A site that sets greasy side chains among charged ones poses a double problem: a binder must cover the hydrophobic surface while leaving the neighboring polar groups either solvated or paired. The target here, a winged helix-turn-helix domain-containing protein from Thermodesulfobacteriota, presented such a site, with methionines and arginines on its helices and an isoleucine and several acidic residues in its loops.

Target sequence: MTASTQRMTIMCHLQRFRTLNTLESREILDVLHPAARVMELRRSGIKIDTVWTFEAAHIGGRRHRVACYILGDEEVQP

The starting binder was a 114-residue nanobody: QVQLVETGGGLVQPGGSLRLSCTASGFTKSSNDRTWYRQAPGKQRELVAVIYPNGNEPNYTDSVRGRFTISRDNTKNMVYLQMNSLKPEDTAVYYCNVFSSRSWGQGTQVTVSS

Co-folded model of the target and the binder:
């Protein structure tokens, strides 16, 4: 899967569901390392926020930082 | 009021071409991104093409890459989708939008049939 295809896949998911965490990226989108793609989208001007959490992959395992990417809302005239 | 207006759809034969047009208004910031989506009967709406706010190269879904071209005329606040080498599987209602918007226009029907 090319970087261009990965960026479109991420954009499609964010438009539909508004959020994407790294587990969803790997398991649903088959995009193993979304951070670089999200940074490319931000540099292109797409408003995406990052929230960090910590998760363990299994009980008793080492906790890792997990990013959650959140699509920013557009500003509309009242 | 957010307003999204799509025009230019029609009936064409396979291998034909169409040019869709889009206007979008009612957003408080200059909306420099534009997207085209399509929805075929019984299918989910899918992203087709995007122009990024920062003027980077447009991107396309794989099934239209090389056949469709998205473009923008900033003086008229118009966005276009040039569709060449049309196939029956391109038959759908086409929608334009600003990427993060939750509002949708009526769309424009494109039918590719012999």

All structures and changes in binding described here were predicted by computation, and none was confirmed by measurement. Each candidate was made from, and compared with, the best design so far, called the parent.

## Candidate 1: Y52D

With Y52D installed, the nanobody was predicted to be a far inferior binder. In the parent, Tyr52 of CDR2 lay against target Met11, Ser44 and Ile46, whereas the variant had no reliable binding geometry. A short, charged aspartate was probably a poor replacement for an aromatic ring on this largely hydrophobic patch. The substitution was dropped.

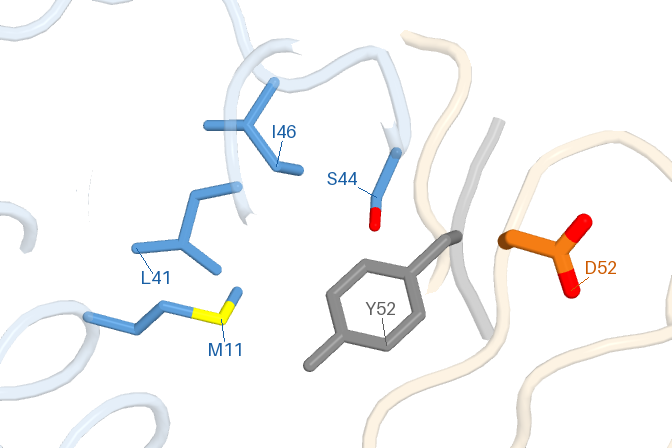
Y52D overlaid on the parent's pose, with the old side chain gray, the new one orange, and target Met11, Leu41, Ser44 and Ile46 blue. The close-ups each come from a single predicted structure, whose polar contacts are dashed; only those that persist from model to model count as bonds in the text.

## Candidate 2: N59L

In predicted binding, N59L made the nanobody inferior to the parent. Asn59 of CDR2 had hydrogen-bonded to the backbone of target Ser4 and rested on Met8. Leucine touched target Ser4, Arg7 and Met8 but could not form that bond, and binder Tyr52, Asn54 and Asn56 also lost contacts. Added packing apparently did not repay the loss of a polar anchor, and Asn59 stayed.

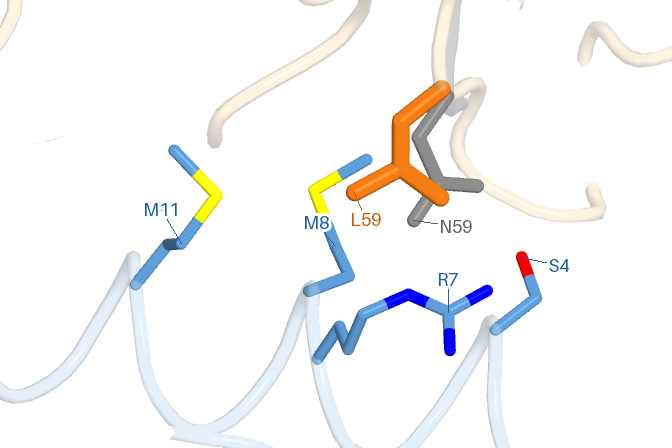
N59L beside target Ser4, Arg7, Met8 and Met11.

## Candidate 3: F27H, T28M and Y52S

The binder bearing F27H, T28M and Y52S greatly underperformed the parent in the prediction and was discarded. In the parent's CDR1, Phe27 lay on target Glu74 and Val76, and Thr28 hydrogen-bonded to the backbone of target Glu75. The variant could not be placed with confidence. Removing the Tyr52 ring again was a plausible cause, although the CDR1 substitutions may have contributed.

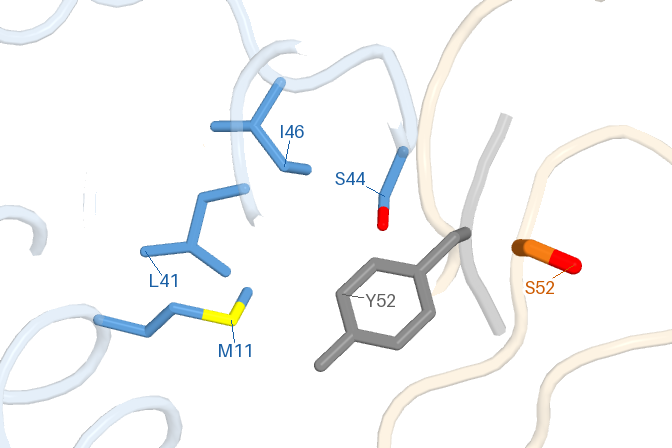
Y52S overlaid on the parent's pose, near target Met11, Leu41, Ser44 and Ile46.

## Candidate 4: P53V and N59T

With P53V and N59T, the binder was expected to bind much less tightly, so the parent remained. Pro53 of CDR2 had sat against target Gly45 and Ile46, but no dependable complex emerged for the variant. Valine lacks proline's backbone constraint, and threonine may have been too short to reach target Ser4. The two effects could not be separated.

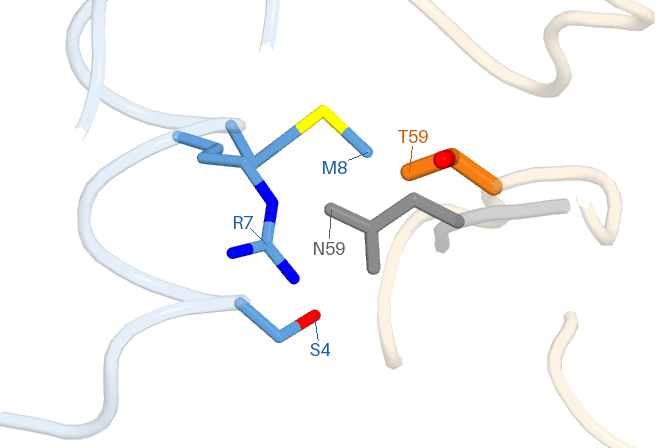
N59T with target Ser4, Arg7 and Met8.

## Candidate 5: F27W and N59H

The computed affinity conferred by F27W and N59H trailed the parent's by a wide margin, and neither was kept. Both enlarged a side chain already in contact with the target, the first at Glu74 and Val76, the second at Ser4 and Met8. Crowding was possible, but the modelled complex was too uncertain to show it.

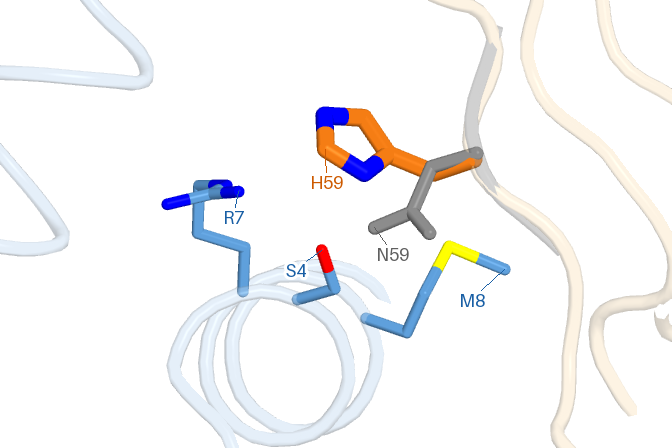
N59H overlaid on the parent's pose, beside target Ser4, Arg7 and Met8.

## Candidate 6: P53H

The P53H variant was predicted to show far weaker binding than the parent and was set aside. This substitution alone left the nanobody without a credible placement. Compact proline had fitted against target Gly45 and Ile46, where a bulky imidazole may have been hard to accommodate.

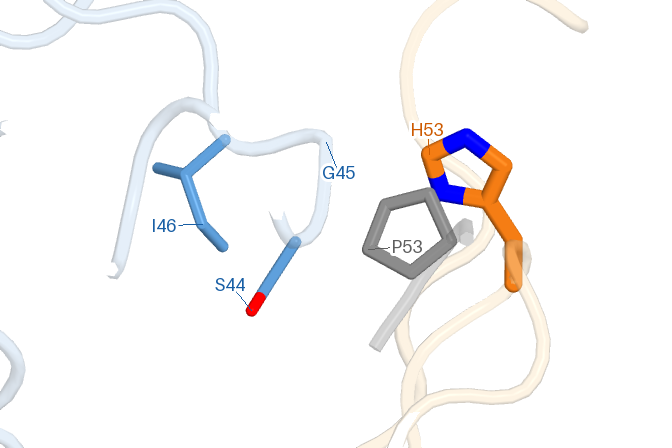
P53H next to target Ser44, Gly45 and Ile46.

## Candidate 7: G26N and R102D

With G26N and R102D installed, the nanobody was modelled as a much poorer binder, and the parent stood. Gly26 of CDR1 had shared a backbone hydrogen bond with target Gln77. Arg102 of CDR3 had formed a salt bridge with target Asp73 while lying against the target's like-charged Arg18. Reversing the charge might have suited Arg18 but repelled Asp73, though no trustworthy structure was obtained to settle this.

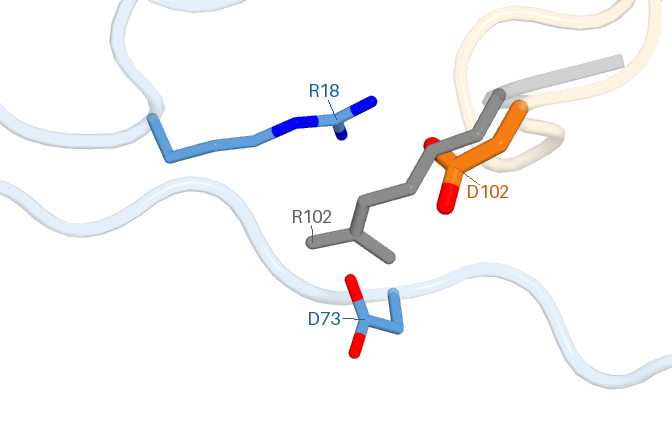
R102D overlaid on the parent's pose, with target Arg18 and Asp73.

## Candidate 8: N56S

N56S made the nanobody superior to the parent in predicted binding. Asn56 of CDR2 had packed against target Ser44 and hydrogen-bonded to it, whereas the smaller serine only grazed it. The salt bridge from binder Arg102 to target Asp73 also disappeared, so the contacts did not explain the gain. This candidate became the parent.

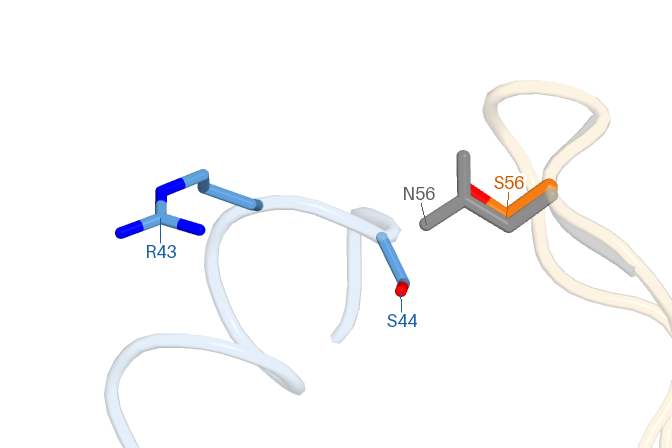
N56S beside target Arg43 and Ser44.

## Candidate 9: P53K, F99D and S101Y

The binder bearing P53K, F99D and S101Y fell far short of the parent in the prediction and was dropped. Phe99 of CDR3 had been surrounded by target Met11, Gln15, Ile46 and Leu71, while binder Pro53 met target Gly45 and binder Ser101 made only glancing contact. No convincing complex was found. Putting a carboxylate in the phenylalanine's mostly hydrophobic niche was the likeliest problem, though it was not tested alone.

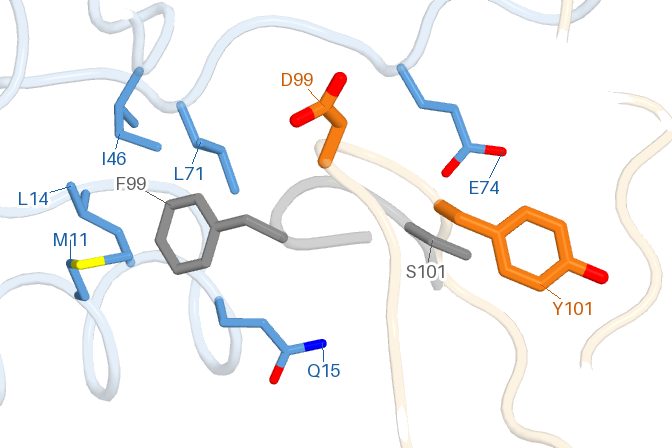
F99D and S101Y overlaid on the parent's pose, with target Met11, Leu14, Gln15, Ile46, Leu71 and Glu74.

## Candidate 10: N54V

With N54V, the binder was expected to bind less tightly. At this CDR2 position, valine preserved the packing and backbone hydrogen bond with target Ser44 but lost asparagine's bond to the backbone of target Arg43. New contacts from binder Thr28 and Ser56 did not make up the difference, suggesting that the amide mattered. Asn54 was retained.

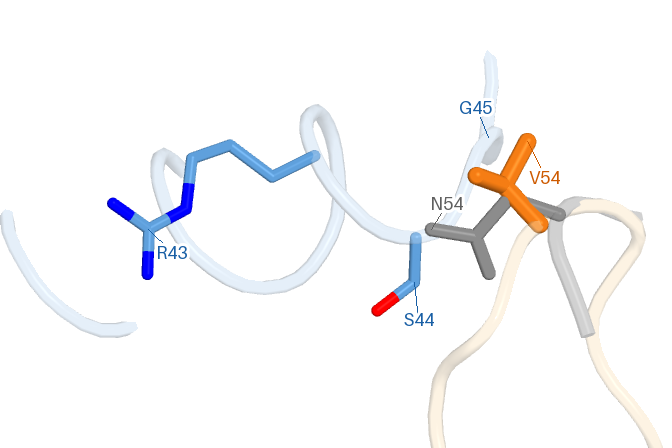
N54V with target Arg43, Ser44 and Gly45.

## Candidate 11: Y52K, N54D and F99Y

The predicted affinity with Y52K, N54D and F99Y lay far below that of the parent, which was kept. The variant's position on the target was unresolved. Lysine replaced a ring that had covered target Met11, Leu41 and Ile46, aspartate lacked the amide that had bonded to target Arg43, and tyrosine added a hydroxyl to a closely packed ring. Any of these could have been costly.

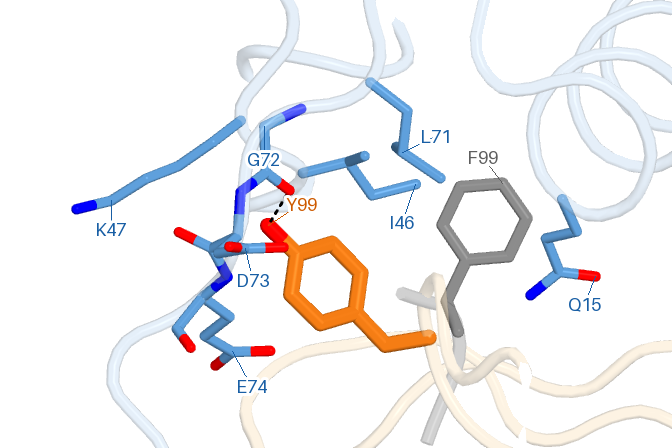
F99Y among target Gln15, Ile46, Leu71, Asp73 and Glu74.

## Candidate 12: G26R, S100H and R102E

The variant with G26R, S100H and R102E was computed to bind far more weakly and was not carried forward. Ser100 of CDR3 had nestled against target Leu71 and Glu74, with hydrogen bonds to Arg18 and Glu74. Histidine might have crowded that space, glutamate might have repelled target Asp73, and replacing Gly26 might have strained CDR1. Without a reliable complex, these remained guesses.

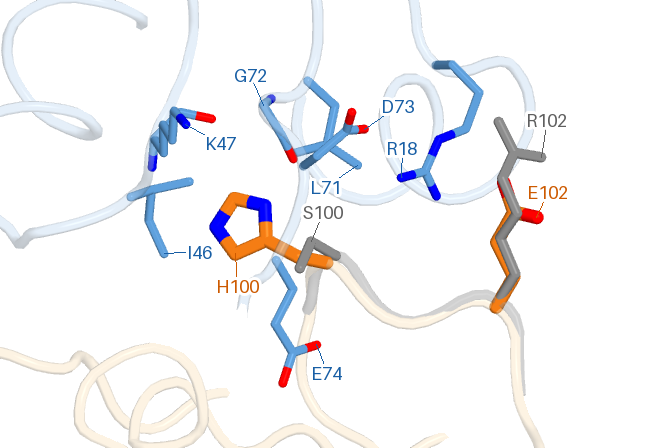
S100H and R102E near target Arg18, Leu71, Asp73 and Glu74.

## Candidate 13: F27H and N59M

With F27H and N59M installed, the nanobody was predicted to be a far worse binder, and both were rejected. It adopted no well-defined pose. Phe27 only brushed the target in this parent, so suspicion fell on the loss of the bond from Asn59 to target Ser4, consistent with N59L but not isolated here.

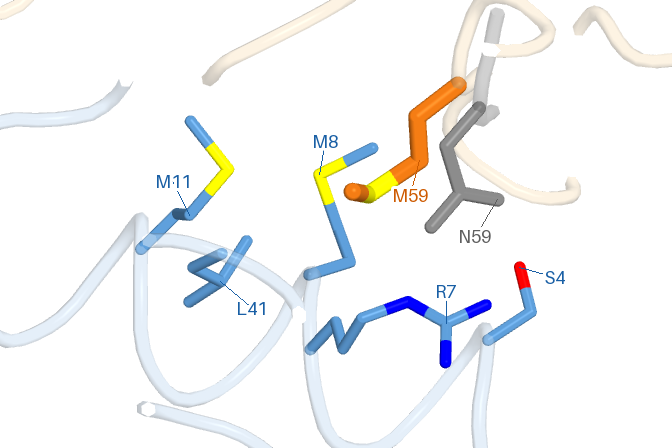
N59M with target Ser4, Arg7, Met8, Met11 and Leu41.

## Candidate 14: S31L, S56D and S100G

Together, S31L, S56D and S100G made predicted binding far inferior to the parent's, and the set was discarded. Ser31 of CDR1 had scarcely reached target Glu75, and binder Ser56 had only skimmed target Ser44. Glycine removed the Ser100 side chain beside target Leu71 and Glu74. The new contacts could not be established, and no single substitution could be blamed.

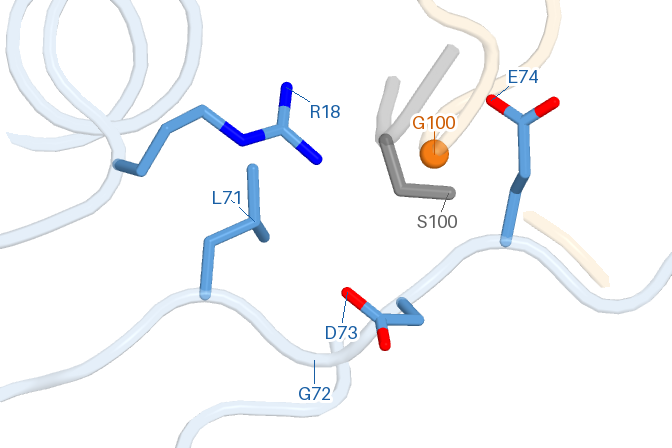
S100G overlaid on the parent's pose, near target Arg18, Leu71, Asp73 and Glu74.

## Candidate 15: T28I, N54D and F99R

The binder bearing T28I, N54D and F99R was predicted to underperform the parent severely and went no further. Its placement on the target was uncertain. Isoleucine and aspartate removed side-chain hydrogen-bond donors near target Glu75 and Arg43, respectively, while arginine brought charge to where Phe99 had covered target Ile46 and Leu71. All three were plausible liabilities.

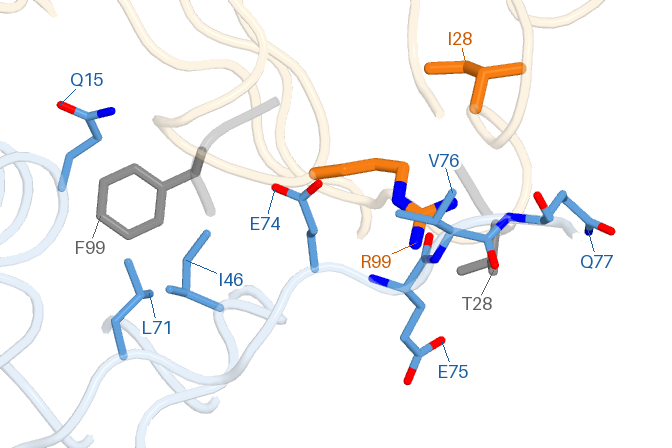
F99R and T28I overlaid on the parent's pose, with target Gln15, Ile46, Leu71 and Glu74 through Gln77.

## Candidate 16: N32Y, S100G and S101R

With N32Y, S100G and S101R, the binder was expected to bind more tightly, and all three entered the parent. Tyr32 of CDR1 lightly touched target Gln77, where asparagine had made no steady contact. Gly100 gave up serine's contacts with target Leu71 and Glu74 but kept the bond to Arg18, and the backbones of Gly100 and Arg101 both now bonded to target Gln15.

Binder Arg102 regained its salt bridge and Leu47 reached target Cys12, although Tyr52 and Asn54 in CDR2 lost some contacts. Glycine's flexibility may have let CDR3 settle against the helix. However, S100G had also appeared in candidate 14, so the credit belonged to the combination.

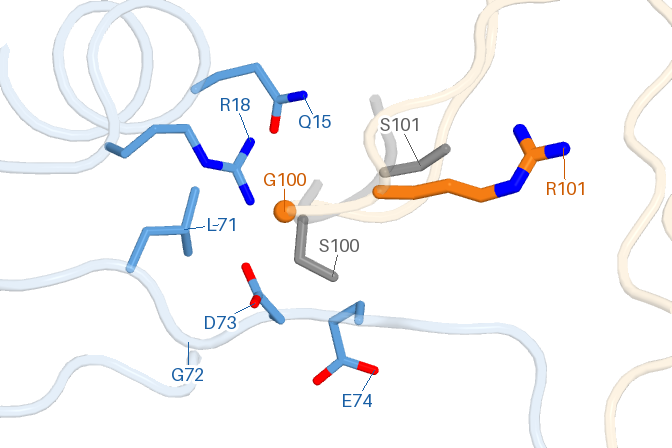
S100G and S101R with target Gln15, Arg18, Leu71, Asp73 and Glu74.

## Candidate 17: D33N and P53K

The predicted affinity conferred by D33N and P53K exceeded the parent's, and both were carried forward. Asn33 of CDR1 kept aspartate's packing against target Ile46 and added a hydrogen bond to the backbone of target Gly45. Lys53 still lay on Gly45 and also formed a salt bridge with target Glu74. Binder Tyr52 recovered its contact with target Met11, and binder Asn54 its backbone bond to target Ser44.

Removing a negative charge and adding a positive one probably suited the target's nearby acidic loop, although neither substitution was isolated. The result also suggested that P53K had been let down by its partners in candidate 9.

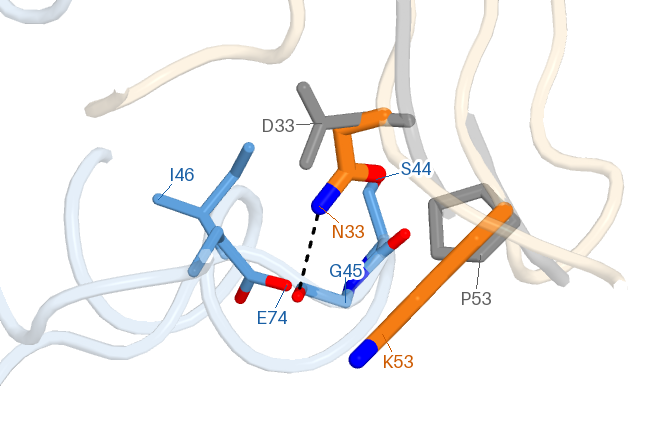
D33N and P53K with target Ser44, Gly45, Ile46 and Glu74.

## Candidate 18: K29R, N33F and N54Q

The variant with K29R, N33F and N54Q was predicted to bind much more weakly than the parent and was dropped. In CDR1, Arg29 lost lysine's faint contact with target Glu74, and Phe33 still met target Ile46 but made no bond to Gly45. Binder Gln54 held none of asparagine's contacts, and Thr28, Tyr52 and Ser56 lost packing on the target too. Short amides seemed to fit this stretch of target backbone better than larger side chains.

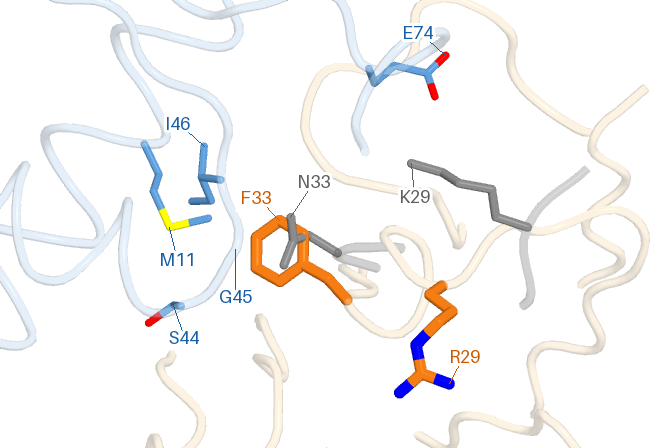
N33F and K29R with target Met11, Ser44, Gly45, Ile46 and Glu74.

## What the target favored

The best design was candidate 17, which carried N32Y, D33N, P53K, N56S, S100G and S101R and was predicted to bind far better than the starting nanobody.

Final sequence: QVQLVETGGGLVQPGGSLRLSCTASGFTKSSYNRTWYRQAPGKQRELVAVIYKNGSEPNYTDSVRGRFTISRDNTKNMVYLQMNSLKPEDTAVYYCNVFGRRSWGQGTQVTVSS

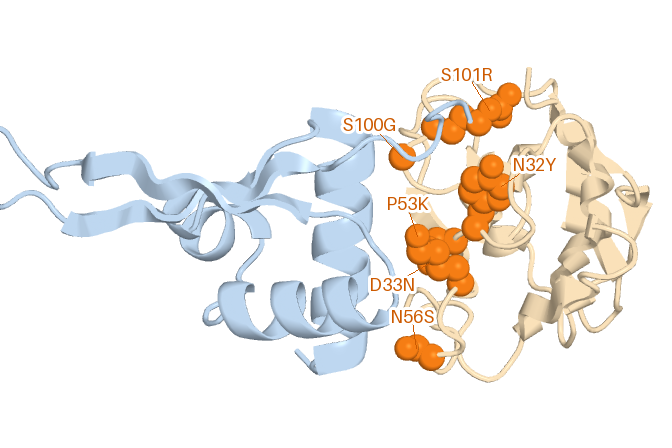
The final complex, with the target pale blue, the binder pale orange and the side chains that differ from the start as orange spheres.

The predictions favored an aromatic center, with binder Tyr52 and Phe99 covering target Met11, Leu41, Ile46 and Leu71, supported by Leu47 and Val50 of the binder. Around it, they favored short, neutral polar side chains: binder Asn33, Asn54 and Asn59 bonded to the target backbone at Gly45, Arg43 and Ser4, and serine was preferred to asparagine at binder position 56. The framework's Tyr37, Gln44, Asp62 and Trp104 also met the target but were never varied.

At the acidic edge, the favored design paired binder Lys53 and Arg102 with target Glu74 and Asp73, while its Gly100 and Arg101 backbones engaged target Gln15. Because these gains came in combinations, the individual preferences were less certain.

The clearest things to avoid, each tested alone, were aspartate at binder position 52, histidine at 53, and a hydrophobic replacement for Asn54 or Asn59. Combinations that put a charge at binder position 99 or an acid at 102 were also strongly disfavored in the predictions.